A tryptophan near the edge of a beta sheet is the most distinctive residue of this binding site, which lies on a small secreted protein from Penicillium. The binder is an 89-residue minibinder. All structures and binding outcomes described here are computed rather than measured.

Target sequence: MQISQLLLATGLFASSIFAAPIANSDWTIRDMKRVCNSENTSCTWTFGIDSGSGITDCTYVVEADDASHADGGLSKCGEYSVSSGWSGQFDPTNGFTTFSVVNDETRQQIWPGYEDSQLVSGEVVKPDQSYPPTALP

Starting binder: MTIYLPLVVKRKGKKPKVLGEAALKDGEVSFAFQTEEAEEEFEEVLEEEEELLEEIEEALEEAEEMVKSGTLKSNEEPVFVPKPFNIDQ

Each step alters the parent sequence, the best design up to that point, and is compared with it.

## Step 1: P78I and K83H

Binder Pro78, on strand 4, grazes target Leu136, while loop residue Lys83 forms a salt bridge with target Asp71. What do P78I and K83H do?

Predicted affinity increases, and both substitutions are kept. In a shifted pose, Ile78 grazes target Arg107, and His83 hydrogen-bonds to target Asp71 and the Trp86 backbone while resting against Ser87. These bonds may help, but neither substitution can be credited alone.

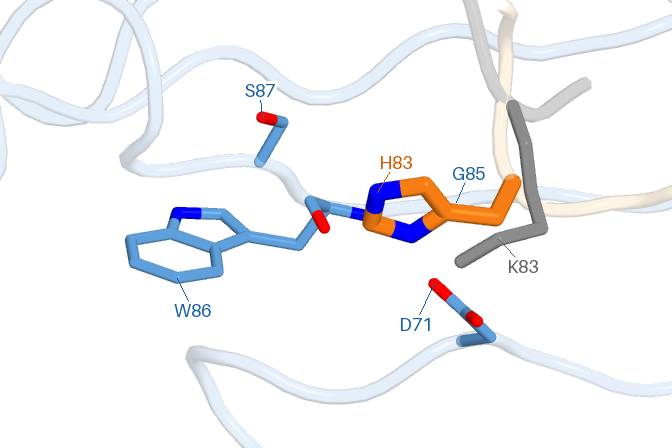
K83H, with the old side chain gray, the new one orange, and target Asp71, Gly85, Trp86 and Ser87 blue. In every panel, a dashed line is a polar contact in that particular model; some don't hold up in repeat predictions, and the text doesn't count them.

## Step 2: Q34L and D88W

Binder loop residue Gln34 contacts target Trp111 and Tyr131 and hydrogen-bonds to the Trp111 and Pro132 backbones. Asp88, on strand 5, lies against target Phe90. How do Q34L and D88W fare?

The predicted loss is large, and the binder cannot be placed reliably. Leucine cannot make glutamine's side-chain hydrogen bonds, and tryptophan may be too bulky.

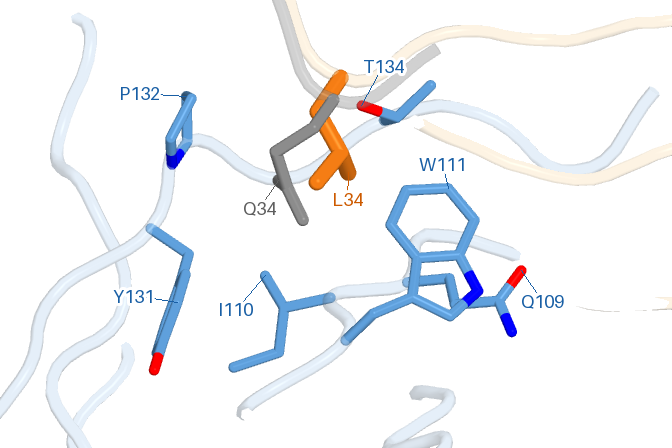
Q34L overlaid on the parent pose, near target Trp111, Tyr131 and Pro132.

## Step 3: Y4W and K10N

On binder strand 1, Tyr4 contacts target Leu136 and Pro137, hydrogen-bonding to the latter's backbone, and Lys10 touches target Phe90. What follows from Y4W and K10N?

The variant underperforms badly in silico. Its pose is uncertain, so crowding by tryptophan and loss of lysine's long nonpolar stem are only possible explanations.

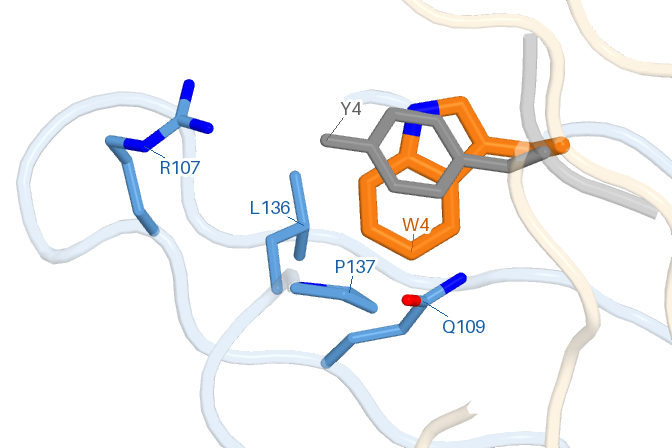
Y4W overlaid on the parent pose, near target Arg107, Gln109, Leu136 and Pro137.

## Step 4: P6E and A23F

Binder Pro6, on strand 1, rests on target Trp111, and Ala23, on strand 2, on target Pro137. What happens with P6E and A23F?

Predicted affinity decreases sharply, and no dependable pose emerges. These small nonpolar contacts may not accommodate added charge or bulk.

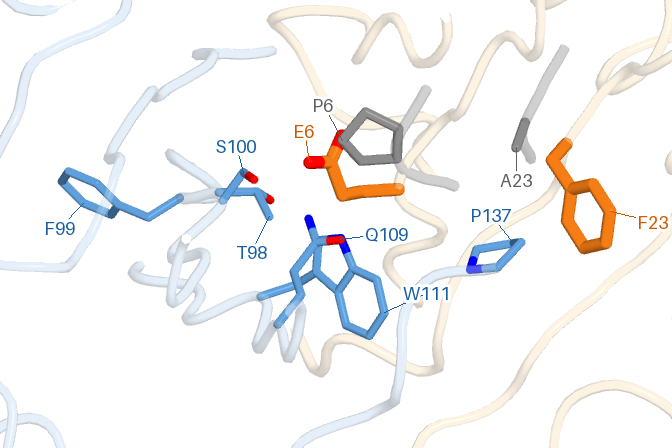
P6E and A23F, with target Thr98, Trp111 and Pro137.

## Step 5: E39K

Binder Glu39, on helix 1, makes no lasting contact with the target. Does E39K matter?

It brings a predicted gain and joins the parent sequence. Lys39 also lacks a steady contact, while binder Phe80 gains target Leu74 and binder Pro6 loosens from target Trp111. The contacts do not explain the gain, though longer-range electrostatics might.

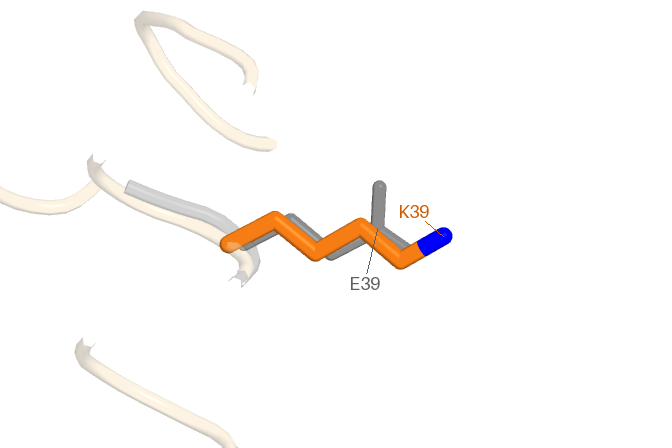
E39K, with no target residue near enough to draw.

## Step 6: P6I and D88E

Binder Pro6 now only brushes target Thr98 and Trp111, and binder Asp88 still meets target Phe90. What comes of P6I and D88E?

A large predicted loss results. Ile6 settles against Thr98 and Trp111, and Glu88 retains Phe90, but binder Val18 loses target Phe96. Closer packing in one spot may disturb it nearby.

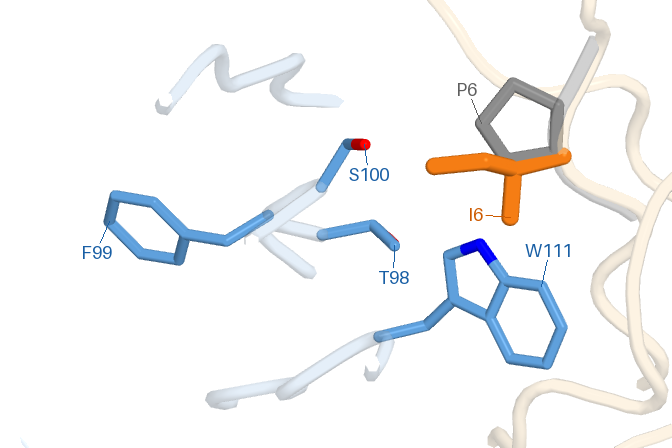
P6I beside target Thr98, Phe99, Ser100 and Trp111.

## Step 7: I78D and Q89L

Binder Ile78 skims target Arg107 and Leu136, and the binder's terminal Gln89 has no stable partner. How do I78D and Q89L compare?

The pair outperforms the parent sequence in silico and is carried forward. Asp78 forms a salt bridge with Arg107, Leu89 still has no stable partner, and binder Pro6 regains target Trp111. The charge pairing is the likeliest cause, although it is not tested alone.

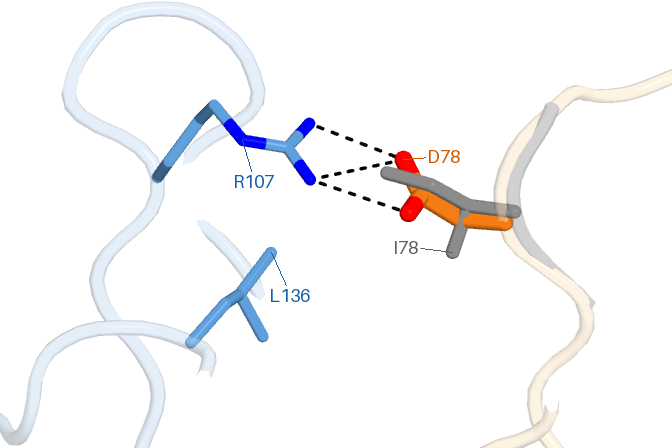
I78D beside target Arg107 and Leu136.

## Step 8: V9Q and F33W

Binder Val9, on strand 1, grazes target Phe90, and Phe33, on strand 3, makes a backbone hydrogen bond to target Thr134. What is the effect of V9Q and F33W?

Predicted affinity decreases. Gln9 still grazes Phe90, but Trp33 loses the bond, and the shifted pose costs binder strand 2 contacts with target Thr98, Gln109 and Pro137. Phenylalanine may help position its own backbone.

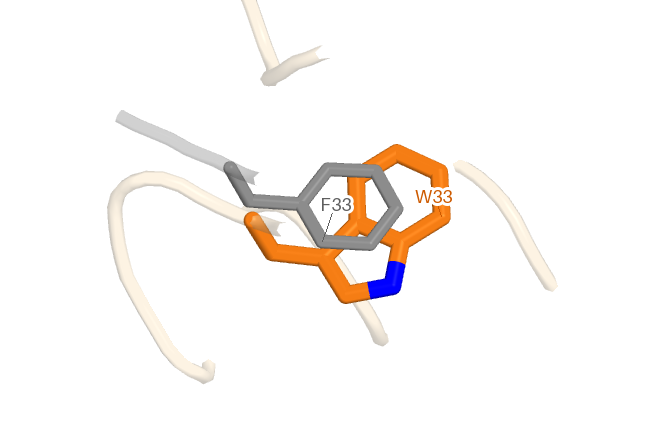
F33W, with no target residue within drawing range.

## Step 9: Y4Q and N86T

Binder Tyr4 lies against target Leu136 and Pro137. Asn86, on strand 5, hydrogen-bonds to target Ser87 and Gln89 and touches Phe90. Where do Y4Q and N86T lead?

They give a predicted loss. Gln4 keeps Pro137 and trades Leu136 for a hydrogen bond to target Gln109. Thr86 keeps its packing but loses both hydrogen bonds, which the new bond probably cannot offset.

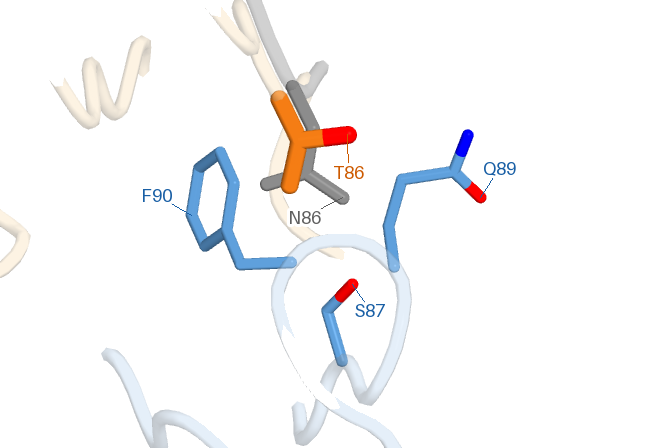
N86T beside target Ser87, Gln89 and Phe90.

## Step 10: V18Y and P84S

Binder Val18, on strand 2, nestles among target Phe96, Thr98 and Trp111, and loop residue Pro84 meets target Gly85. How does the design respond to V18Y and P84S?

It underperforms by a wide margin in silico. The pose moves, Tyr18 retains only Trp111, and Ser84 brushes Phe96 and Thr98. Tyrosine may not fit valine's space, and serine may slacken the loop.

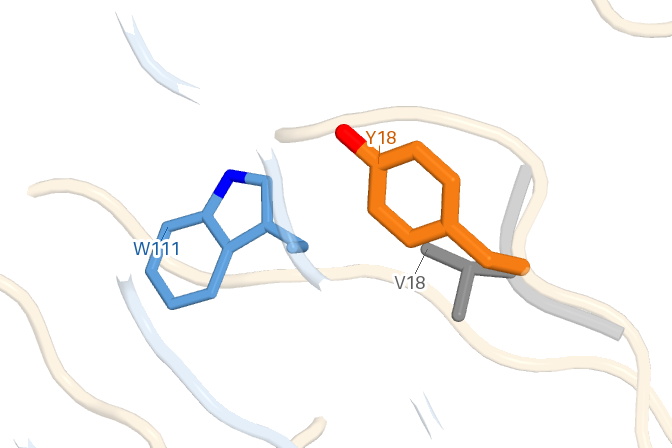
V18Y beside target Trp111, with the old binder overlaid on the new pose.

## Step 11: V18A and P84V

With binder Val18 and Pro84 making those same parent contacts, what do V18A and P84V do?

Predicted affinity decreases steeply. Ala18 scarcely reaches target Trp111, and Val84 meets target Thr98. Binder Pro82 and His83 lose their hydrogen bonds to target Gly85, Asp71 and Trp86. Alanine is probably too small, and Pro84 may shape the loop for bonding.

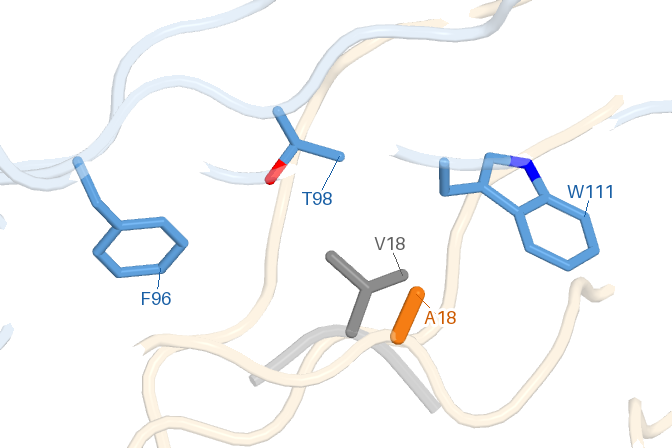
V18A beside target Phe96, Thr98 and Trp111.

## Step 12: H83K

Binder His83 hydrogen-bonds to target Asp71 and the Trp86 backbone and touches Ser87. What does restoring lysine through H83K change?

Predicted affinity stays about level, and histidine is retained. Lys83 forms a salt bridge with Asp71 and keeps the Trp86 bond, suggesting that either donor serves here.

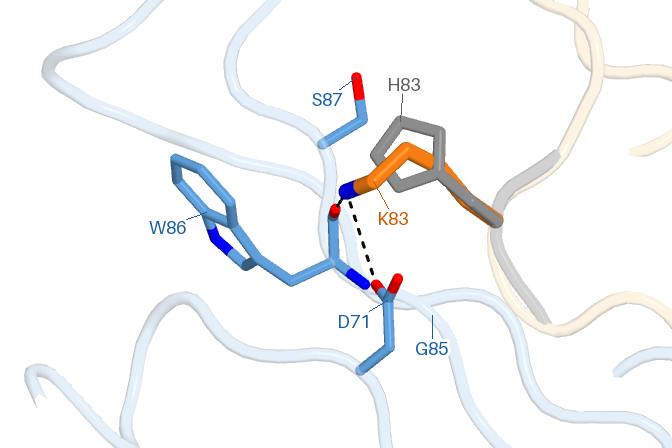
H83K beside target Asp71, Trp86 and Ser87.

## Step 13: F80E and P82A

Binder Phe80, on strand 4, contacts target Leu74, Val102 and Leu136. Loop residue Pro82 touches target Asp71 and shares a backbone hydrogen bond with Gly85. How do F80E and P82A perform?

They cause a large predicted loss. In a shifted pose, Ala82 keeps both contacts, while Glu80 exchanges the nonpolar cluster for a hydrogen bond to target Ser100. Losing that hydrophobic packing is the likelier problem.

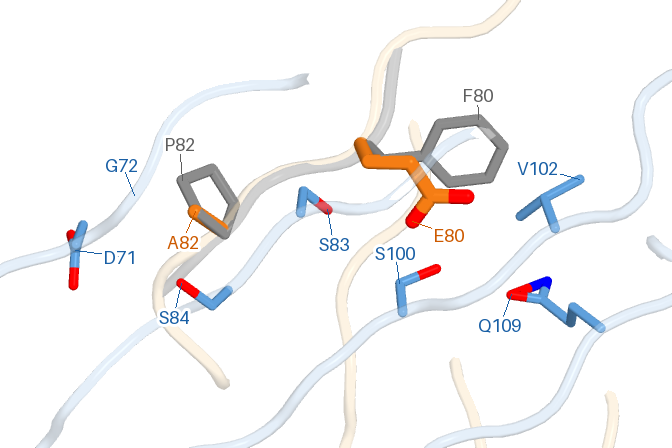
F80E and P82A near target Asp71, Ser100 and Val102, with the old binder overlaid on the new pose.

## Step 14: F33I and D88F

Binder Phe33 bonds through its backbone to target Thr134, and binder Asp88 adjoins target Phe90. What results from F33I and D88F?

This variant underperforms in silico. Phe88 still meets Phe90, but Ile33 only skims Thr134, and binder Gln34 loses its bond to the target Trp111 backbone. Disturbance around position 33 may outweigh any benefit of pairing aromatic rings.

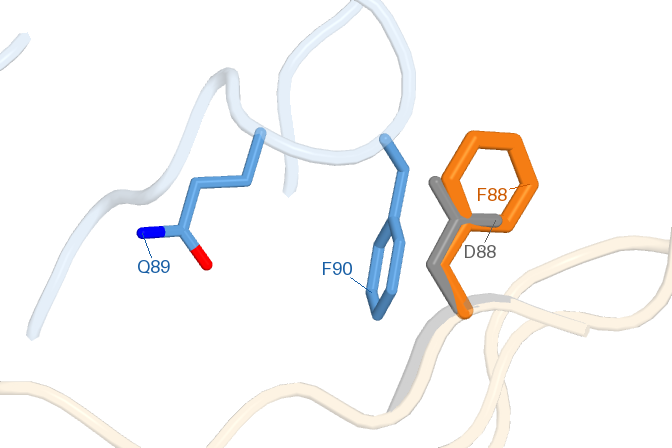
D88F beside target Gln89 and Phe90, with the old binder overlaid on the new pose.

## Step 15: I87F

Binder Ile87, on strand 5, has only glancing contact with target Phe90. What does I87F bring?

The predicted loss is large. Phe87 makes the same faint contact, but the pose shifts. Despite some new contacts elsewhere, binder Val18 loses target Thr98, and binder Ala23 and Ala32 lose target Pro137. The ring may upset the binder's own packing.

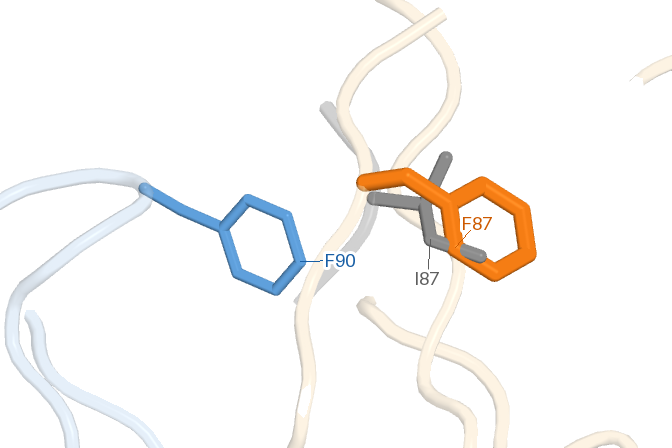
I87F beside target Phe90, with the old binder overlaid on the new pose.

## Step 16: F33L and P82Y

Binder Phe33 and Pro82 make backbone hydrogen bonds to target Thr134 and Gly85, respectively. How do F33L and P82Y turn out?

Predicted affinity decreases greatly. Tyr82 contacts target Asp71, Ser83 and Ser84, but the pose moves and both bonds disappear. Tyrosine's bulk may hold the backbones apart, and Leu33 may share the blame.

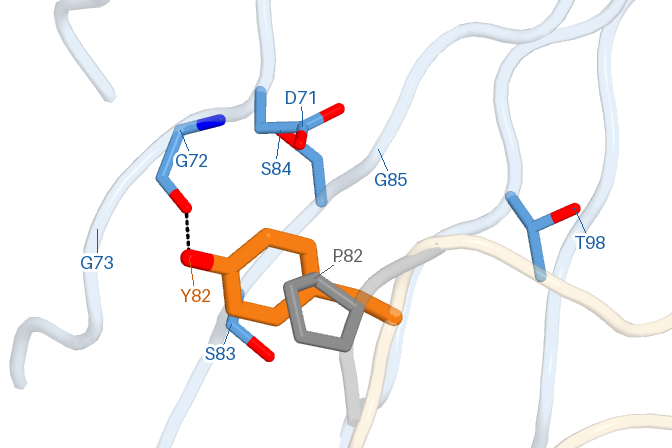
P82Y near target Asp71, Ser83, Ser84 and Gly85, with the old binder overlaid on the new pose.

## The resulting design

The best design comes from step 7 and far outperforms the start in silico, with a confidently predicted interface. Relative to the start, it carries E39K, P78D, K83H and Q89L.

Final binder: MTIYLPLVVKRKGKKPKVLGEAALKDGEVSFAFQTEEAKEEFEEVLEEEEELLEEIEEALEEAEEMVKSGTLKSNEEDVFVPHPFNIDL

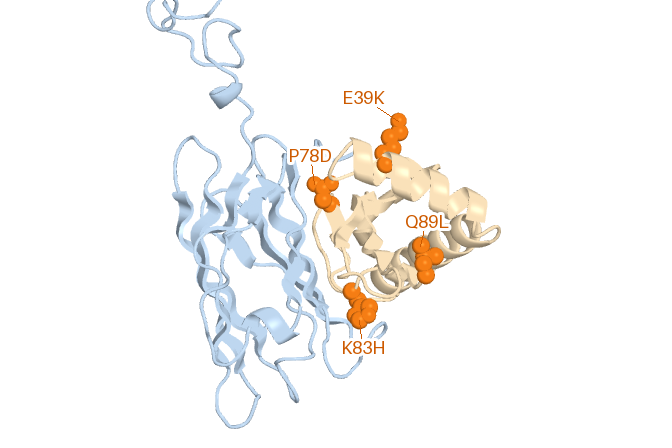
The final complex, with the target pale blue, the binder pale orange and side chains that differ from the start as orange spheres.

## What this target wants

The predictions favor nonpolar side chains of matching size over target Phe90, Phe96 and Trp111, supplied here by binder Pro6, Val8, Pro16 and Val18. They also favor binder Phe80 against target Leu74, Val102 and Leu136, and binder Tyr4 and the small Ala23 against target Pro137.

Around these patches, the favored binder has an acid at 78 for target Arg107, histidine or lysine at 83 for target Asp71, and amides at 34 and 86 for the target's Trp111 backbone, Ser87 and Gln89. It preserves backbone hydrogen bonds to target Gly85 and Thr134.

Most substitutions come in pairs, so individual preferences remain inferences. Still, the predictions argue against charging the nonpolar contacts, resizing binder Val18, replacing binder Phe33, Asp88 or the prolines at 6, 82 and 84, and putting a bulky ring at binder position 87.